# Side-chain swaps in a minibinder against an ester cyclase

The target is an ester cyclase from a Chloroflexota bacterium.

Target sequence: MADSKQMARQSIDSFNRGALDEWAKTVADDAELVTPMAGTIKGREAIKGYFQQMRQTFPDAHIDVHDVIAEGNTVVVEYTFTGTHKGPMRTATGDTIPPTNKTLSGPALDIGVMDDKGQLKSLHQYFDTARGLQQLGLMPAPAVTSRA

Starting binder: SPSEALLKLLRAEAIEQVDRAFGFLDRNGGGNISENEFKEAIKDAIRSSNNAEEFARSIDRLREKFKGKVSKLLQKIIDSLARKFEFLFLLLES

Structure prediction before any mutation:
Amino acid sequence: MADSKQMARQSIDSFNRGALDEWAKTVADDAELVTPMAGTIKGREAIKGYFQQMRQTFPDAHIDVHDVIAEGNTVVVEYTFTGTHKGPMRTATGDTIPPTNKTLSGPALDIGVMDDKGQLKSLHQYFDTARGLQQLGLMPAPAVTSRA
Amino acid sequence: SPSEALLKLLRAEAIEQVDRAFGFLDRNGGGNISENEFKEAIKDAIRSSNNAEEFARSIDRLREKFKGKVSKLLQKIIDSLARKFEFLFLLLES
């Protein structure tokens, strides 16, 4: 829908401004996030917490949108993420990586599905973790740990 | 070697992302037989390619082979993912 593209752009704008309470209002209560760095995260509050942690990890985090396309309730966003690793970074295995002070920049893809209220019901992120970890000098430590 | 280990990890990640994207779209709008064949051919290209040029040519051939047989949304998603995987191969070449 045309509203889906505008809602996706507004959601990204609120993230870029650091307005995560505003951003969370666009997320369904029972939403799901799947992301390479953290796996599956369920529920609005847990997802908000993930992005709060991301803002702590990368205080200057910025999403530069290149394209937004939609078909029905599915929205696809092509973007570049940029951030400086100034805070602790939590891995998919629950480990915490101390800040490296290095800059991460790379292309990413989001595929989102909106519910009938126009809230984000499901969001899958797609990006190269190897490139990111190499940029931070951490290749490929946190993704291979089975326990931590 | 470190390059071989890195390439193995990159292929596994790329393959996971292809599988996940197709599975996600299937749950929310359905794939068909041609789209499953397209998925498997892309995964085969990821497994077999050794550099960005080889990978890009494989994707171009698959794009033409499946033209009109898969949804436009799926083609766009795969084009975007393929550009990201091509970049991974460029990293390995440097």

All structures and binding changes described here are computational predictions, not experimental observations.

## E13L/L88M

Predicted affinity falls sharply when the starting design takes on E13L/L88M. Binder E13, in helix 1, hydrogen-bonds to target T129, including its backbone, while L88 in helix 4 only grazes target D128. Leucine cannot make those hydrogen bonds, a plausible cause, but the variant cannot be placed reliably on the target. The starting design remains the current lead.

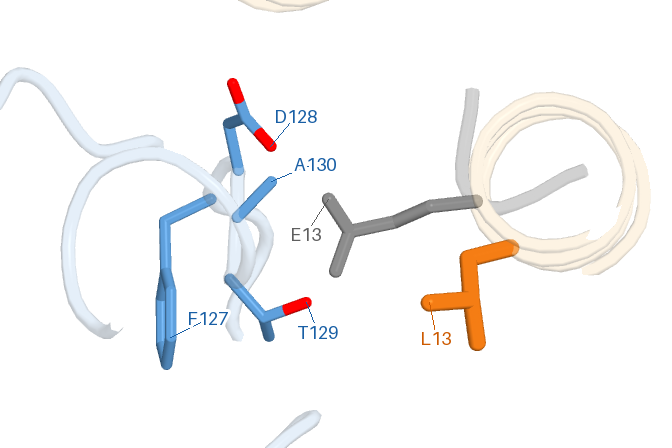
E13L, with the old side chain in gray, the new one in orange and target F127, D128, T129 and A130 in blue. Throughout, dashed lines are the polar contacts of just the one model drawn; some don't hold up in repeat predictions, and the text doesn't count them.

## L6Y

L6Y leaves computed binding essentially unchanged. This helix 1 leucine rests against target M139, whereas tyrosine lies against target P140 and P142. One nonpolar contact seems to be traded for another of similar value, and the swap is not kept.

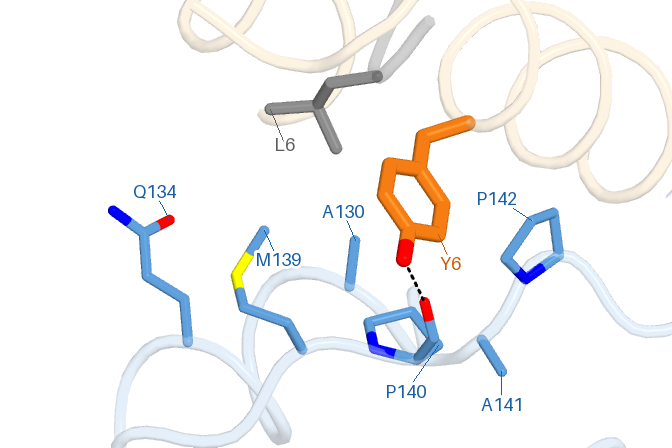
L6Y near target M139, P140 and P142.

## A21E/K84E

The A21E/K84E variant underperforms badly in silico and is dropped. In the current lead, A21 (helix 1) sits against target Y126, and K84 (helix 4) lies along target P107, A108 and L109. The variant has no dependable modelled position, but both swaps put negative charge against largely nonpolar surface, which is probably costly.

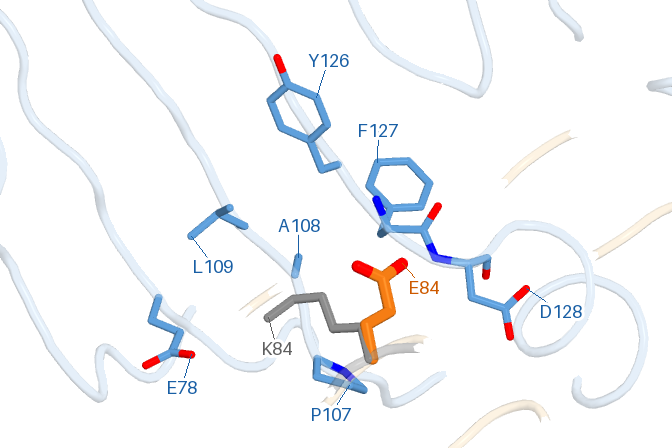
K84E laid onto the earlier design's pose, with target P107, A108, L109 and D128.

## L88A

L88A is computed to be favorable and becomes the current lead. The helix 4 leucine only brushes target D128, and alanine makes no consistent contact, while binder K84 loses touch with target A108 and L109. Removing a greasy group from beside a carboxylate may help, but the contacts do not explain the gain.

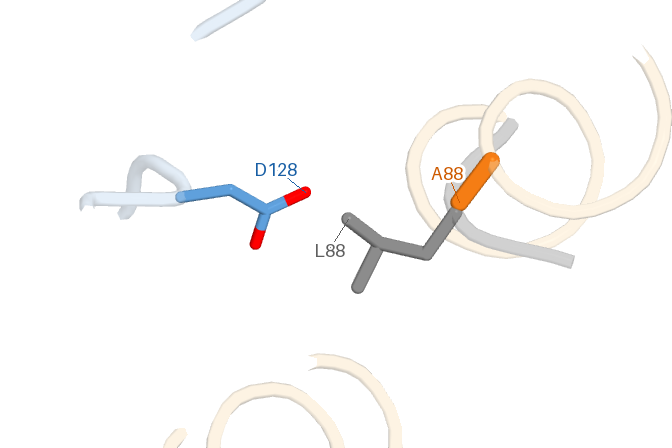
L88A beside target D128.

## F24H/L81Y

With F24H/L81Y, computed binding goes down steeply. Binder F24 in helix 1 nestles among target I111, V113, S122 and H124; histidine hydrogen-bonds to S122 but gives up V113. In helix 4, tyrosine at 81 keeps target Y126 and loses L109, and binder S80 parts from target E78. Both swaps add polarity to hydrophobic contacts, so either could be responsible. Neither is kept.

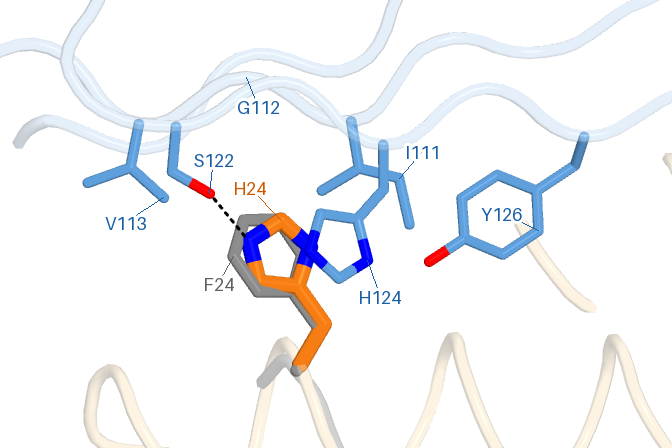
F24H among target I111, V113, S122 and H124.

## P2E/F87V

P2E/F87V outperforms the current lead in silico, and both swaps carry forward. At the start of helix 1, P2 has no lasting target contact, and glutamate just reaches target P142. In helix 4, valine gives up the faint contact of F87 with target R131. Such marginal changes leave the improvement unexplained.

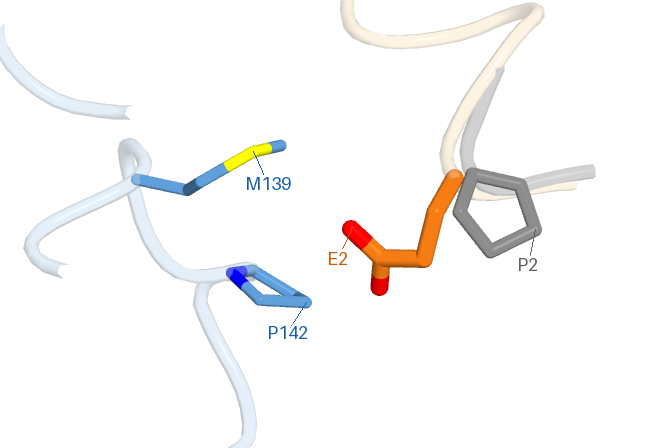
P2E with target M139 and P142.

## R20I/F24N

R20I/F24N is computed to be highly unfavorable and is discarded. Binder R20 lies across target V34, H124 and Y126, hydrogen-bonding to H124 and the Q125 backbone, while F24 covers the adjacent patch around target I111. Isoleucine cannot supply those bonds, and asparagine lacks the ring's broad nonpolar face. Helix 1 probably loses much of its grip, though no trustworthy pose is available to check.

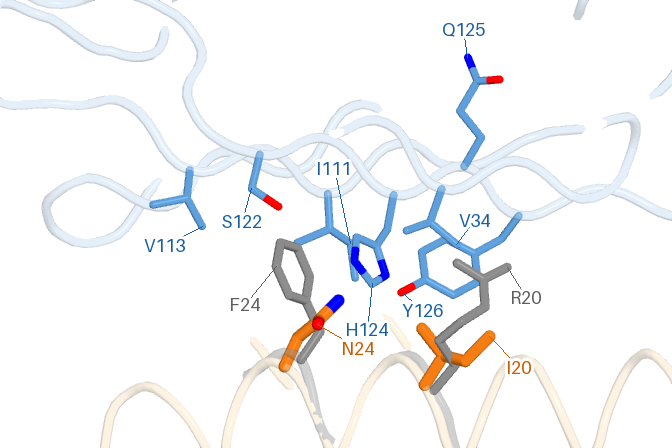
R20I/F24N laid onto the earlier design's pose, with target V34, I111, V113, H124 and Y126.

## L6I/K76R

Predicted affinity falls with L6I/K76R, so the current lead stands. In helix 4, arginine retains the lysine's salt bridge to target D67 and contact with I69, and adds a bridge to E78. In helix 1, isoleucine keeps target M139 but loses A130 and Q134, and elsewhere binder L73 leaves target V76. The added charge pair apparently fails to make up for the lost packing.

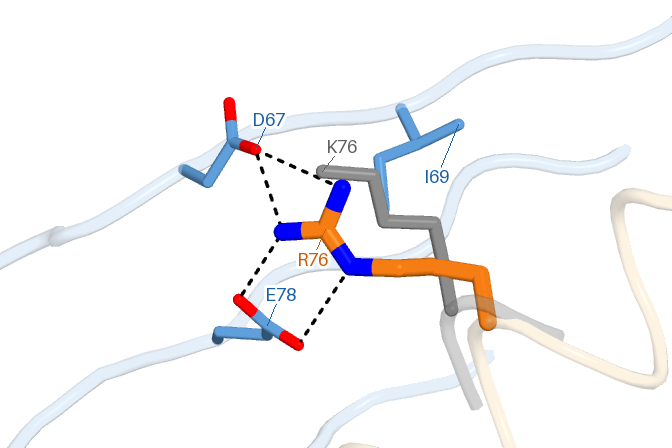
K76R with target D67, I69 and E78.

## Q17V/I77V

Q17V/I77V underperforms by a wide margin in silico and is set aside. Binder Q17 (helix 1) leans on target Y126 and hydrogen-bonds to the F127 backbone, whereas valine scarcely reaches Y126. Valine at 77 (helix 4) keeps target V76 and I111 and adds L109. The binder also shifts, loosening contacts made by its L6 and L10. This suggests trouble along helix 1, although neither swap is tested alone.

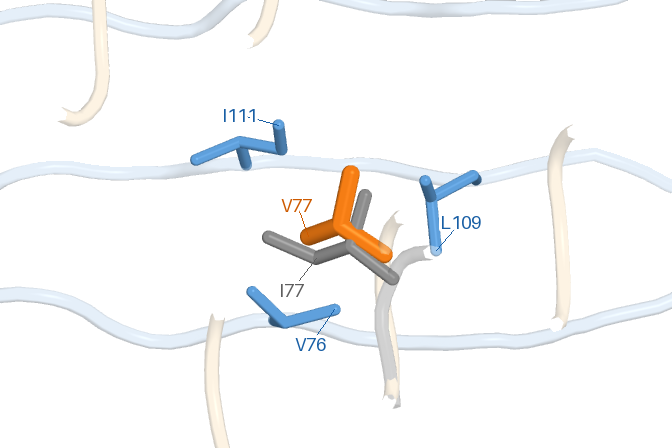
I77V against target V76, L109 and I111.

## L10K/Q17N

Computed binding goes far down with L10K/Q17N, both in helix 1. Lysine replaces the leucine's packing against target D128 and A130 with a salt bridge to D128. Asparagine still meets target Y126 but loses the hydrogen bond to the F127 backbone. The pose shifts again, and an exposed salt bridge may be a poor substitute for nonpolar contact. The current lead is unchanged.

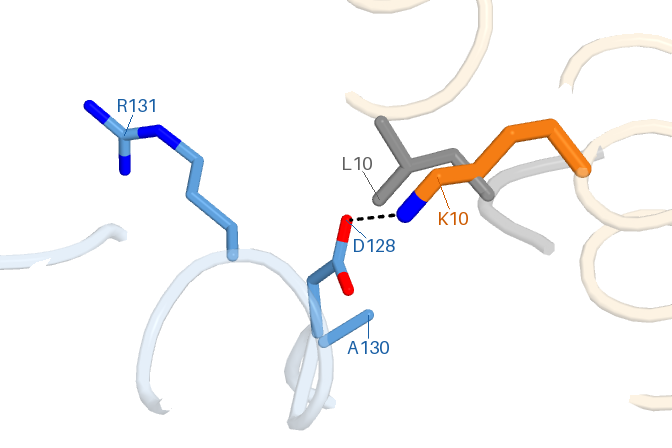
L10K near target D128, A130 and R131.

## R27E/S80A

R27E/S80A performs on a par with the current lead in silico and is not adopted. Loop position 27 has no stable target contact with either charge. In helix 4, alanine loses the serine's hydrogen bond to target E78 but still touches E78 and L109. That bond may be worth little, or new contacts from binder K84 and V87 may offset it.

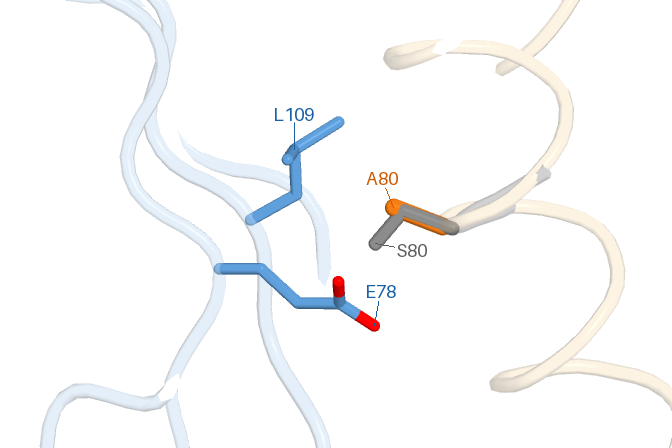
S80A beside target E78 and L109.

## E13N/S80R

The E13N/S80R pair is computed to be unfavorable and is not retained. Asparagine at 13 loses the hydrogen bonds to target T129 and only skims D128 and T129. Arginine at 80 forms salt bridges with target D67 and E78, while binder K84 loses its bridge to target D128. The new charge pairs on helix 4 seem unable to compensate for a weaker hold around target T129.

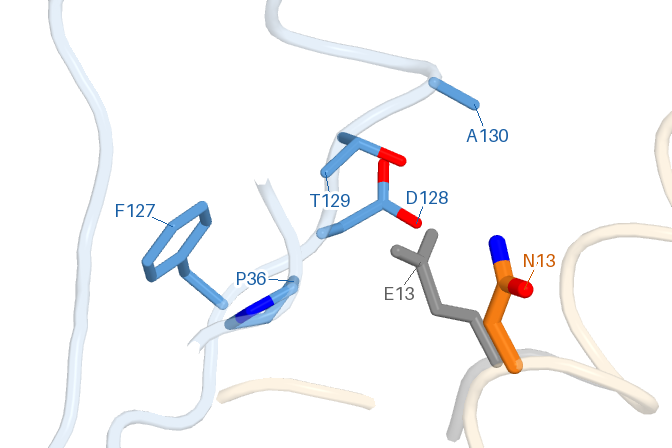
E13N with target F127, D128, T129 and A130.

## R27F/K84I

Predicted affinity rises with R27F/K84I, which becomes the current lead. Isoleucine at 84 gives up the salt bridge to target D128, keeps P107 and F127, and gains A108 and Y126. Nearby in helix 4, binder V87 settles against target P107. Loop residue 27 still has no persistent contact, so a better hydrophobic fit at 84 is a reasonable inference, though the swaps are not separated.

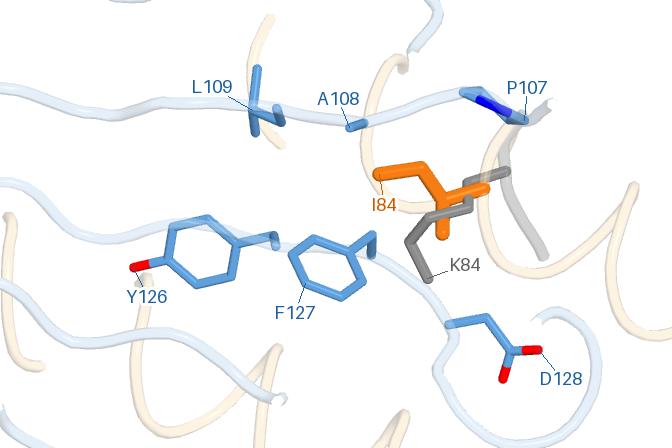
K84I among target P107, A108, Y126 and F127.

## Q17N/E40Q/L91D

Computed binding goes up with Q17N/E40Q/L91D, and all three swaps join the current lead. Aspartate at 91, in helix 4, preserves the contact with target R131 and adds a salt bridge to it, a possible source of the gain. Position 40, in helix 2, stays out of the interface. N17 touches target Y126 without bonding to the F127 backbone, so that bond appears dispensable here. The earlier L10K/Q17N loss may therefore owe more to L10K or to that combination.

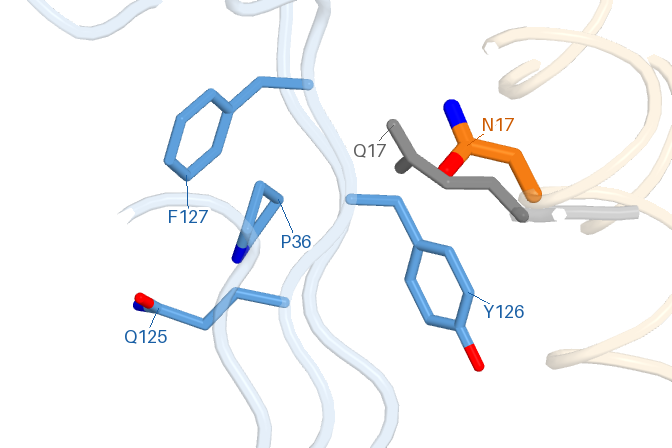
Q17N near target P36, Q125, Y126 and F127.

## I77V/S80Q

Predicted affinity holds steady with I77V/S80Q, and the variant is not kept. Valine again contacts target V76, L109 and I111. Glutamine exchanges the serine's hydrogen bond to target E78 for one to the A108 backbone. This stretch of helix 4 appears tolerant, which points toward Q17V as the likelier problem in Q17V/I77V.

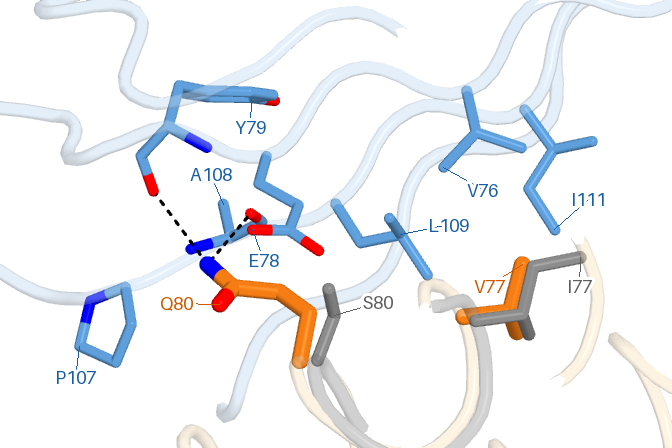
I77V/S80Q with target V76, E78, A108, L109 and I111.

## L9I/E13V

The helix 1 variant L9I/E13V underperforms in silico and is dropped. Residue 9 moves its contact from target A130 to M139. Valine at 13 removes a negative charge from beside target D128, but forfeits the hydrogen bonds to T129, and binder R20 loses hold of target H124. Every variant replacing E13 fares worse, always alongside another swap, suggesting that its bonds outweigh the repulsion.

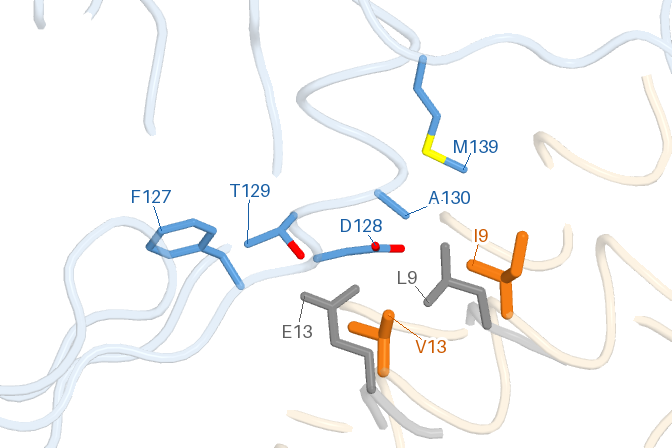
L9I/E13V with target D128, T129, A130 and M139.

## S80A

On its own, S80A is computed to be neutral. Alanine stays against target E78 and L109, losing only the hydrogen bond to E78. That bond seems to add little, perhaps because water satisfies the carboxylate equally well. The current lead keeps its serine.

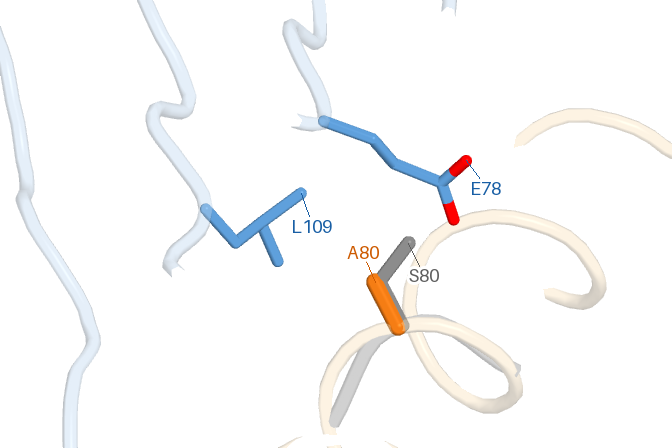
S80A next to target E78 and L109.

## N28Q/S34A

With N28Q/S34A, predicted affinity falls, and neither swap is kept. Loop residue N28 has no regular target partner, while the longer glutamine reaches target V113; binder I77 also gains target L109. Binder position 34, in helix 2, stays off the interface. The contacts do not account for the loss.

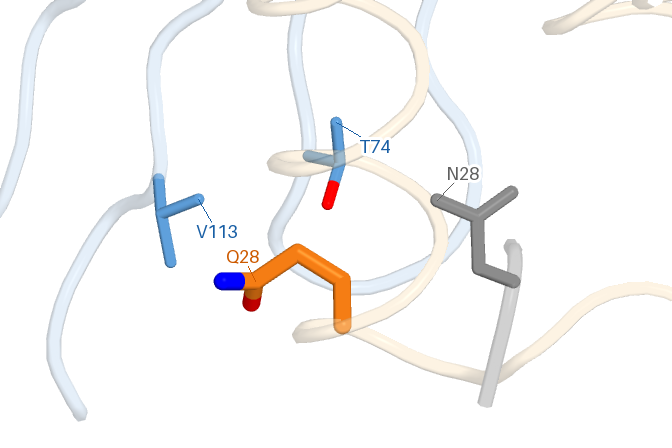
N28Q with target T74 and V113, the old binder laid onto the new pose.

## P2E/Q17N/R27F/E40Q/K84I/F87V/L88A/L91D

The best design overall carries these swaps. It far outperforms the starting binder in silico, and its interface is predicted with confidence.

Final binder: SESEALLKLLRAEAIENVDRAFGFLDFNGGGNISENEFKQAIKDAIRSSNNAEEFARSIDRLREKFKGKVSKLLQKIIDSLARIFEVAFLDLES

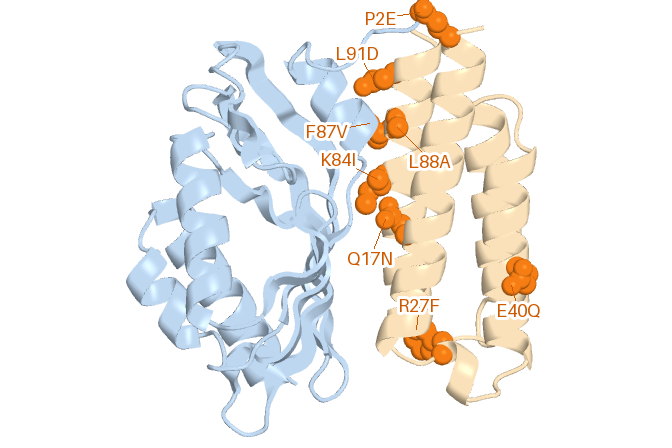
The final complex, with the target in pale blue, the binder in pale orange and side chains that differ from the start as orange spheres.

## What this target wants from a binder

The predictions favor an interface carried by binder helices 1 and 4, though most preferences are inferred from combined swaps. On helix 1, they favor glutamate at 13 to hydrogen-bond with target T129, arginine at 20 for target H124 and Q125, and a nonpolar aromatic ring at 24 over target I111 and V113. An amide at 17 and a small residue at 21 suit target Y126.

On helix 4, they favor aliphatic residues at 73, 77, 81 and 84, covering the target surface from I69 and V76 across L109 to F127. Complementary charges flank this patch: binder K76 near target D67 and E78, and binder D91 at target R131. Binder position 80 accepts serine, alanine or glutamine, and the smaller V87 and A88 serve well.

The predictions argue against added charge at binder positions 10 and 21, an acid at 84, more polar residues at 24 and 81, valine at 17, and the loss of E13 or R20. They also disfavor salt bridges gained at the expense of existing packing or the hydrogen bonds to target T129.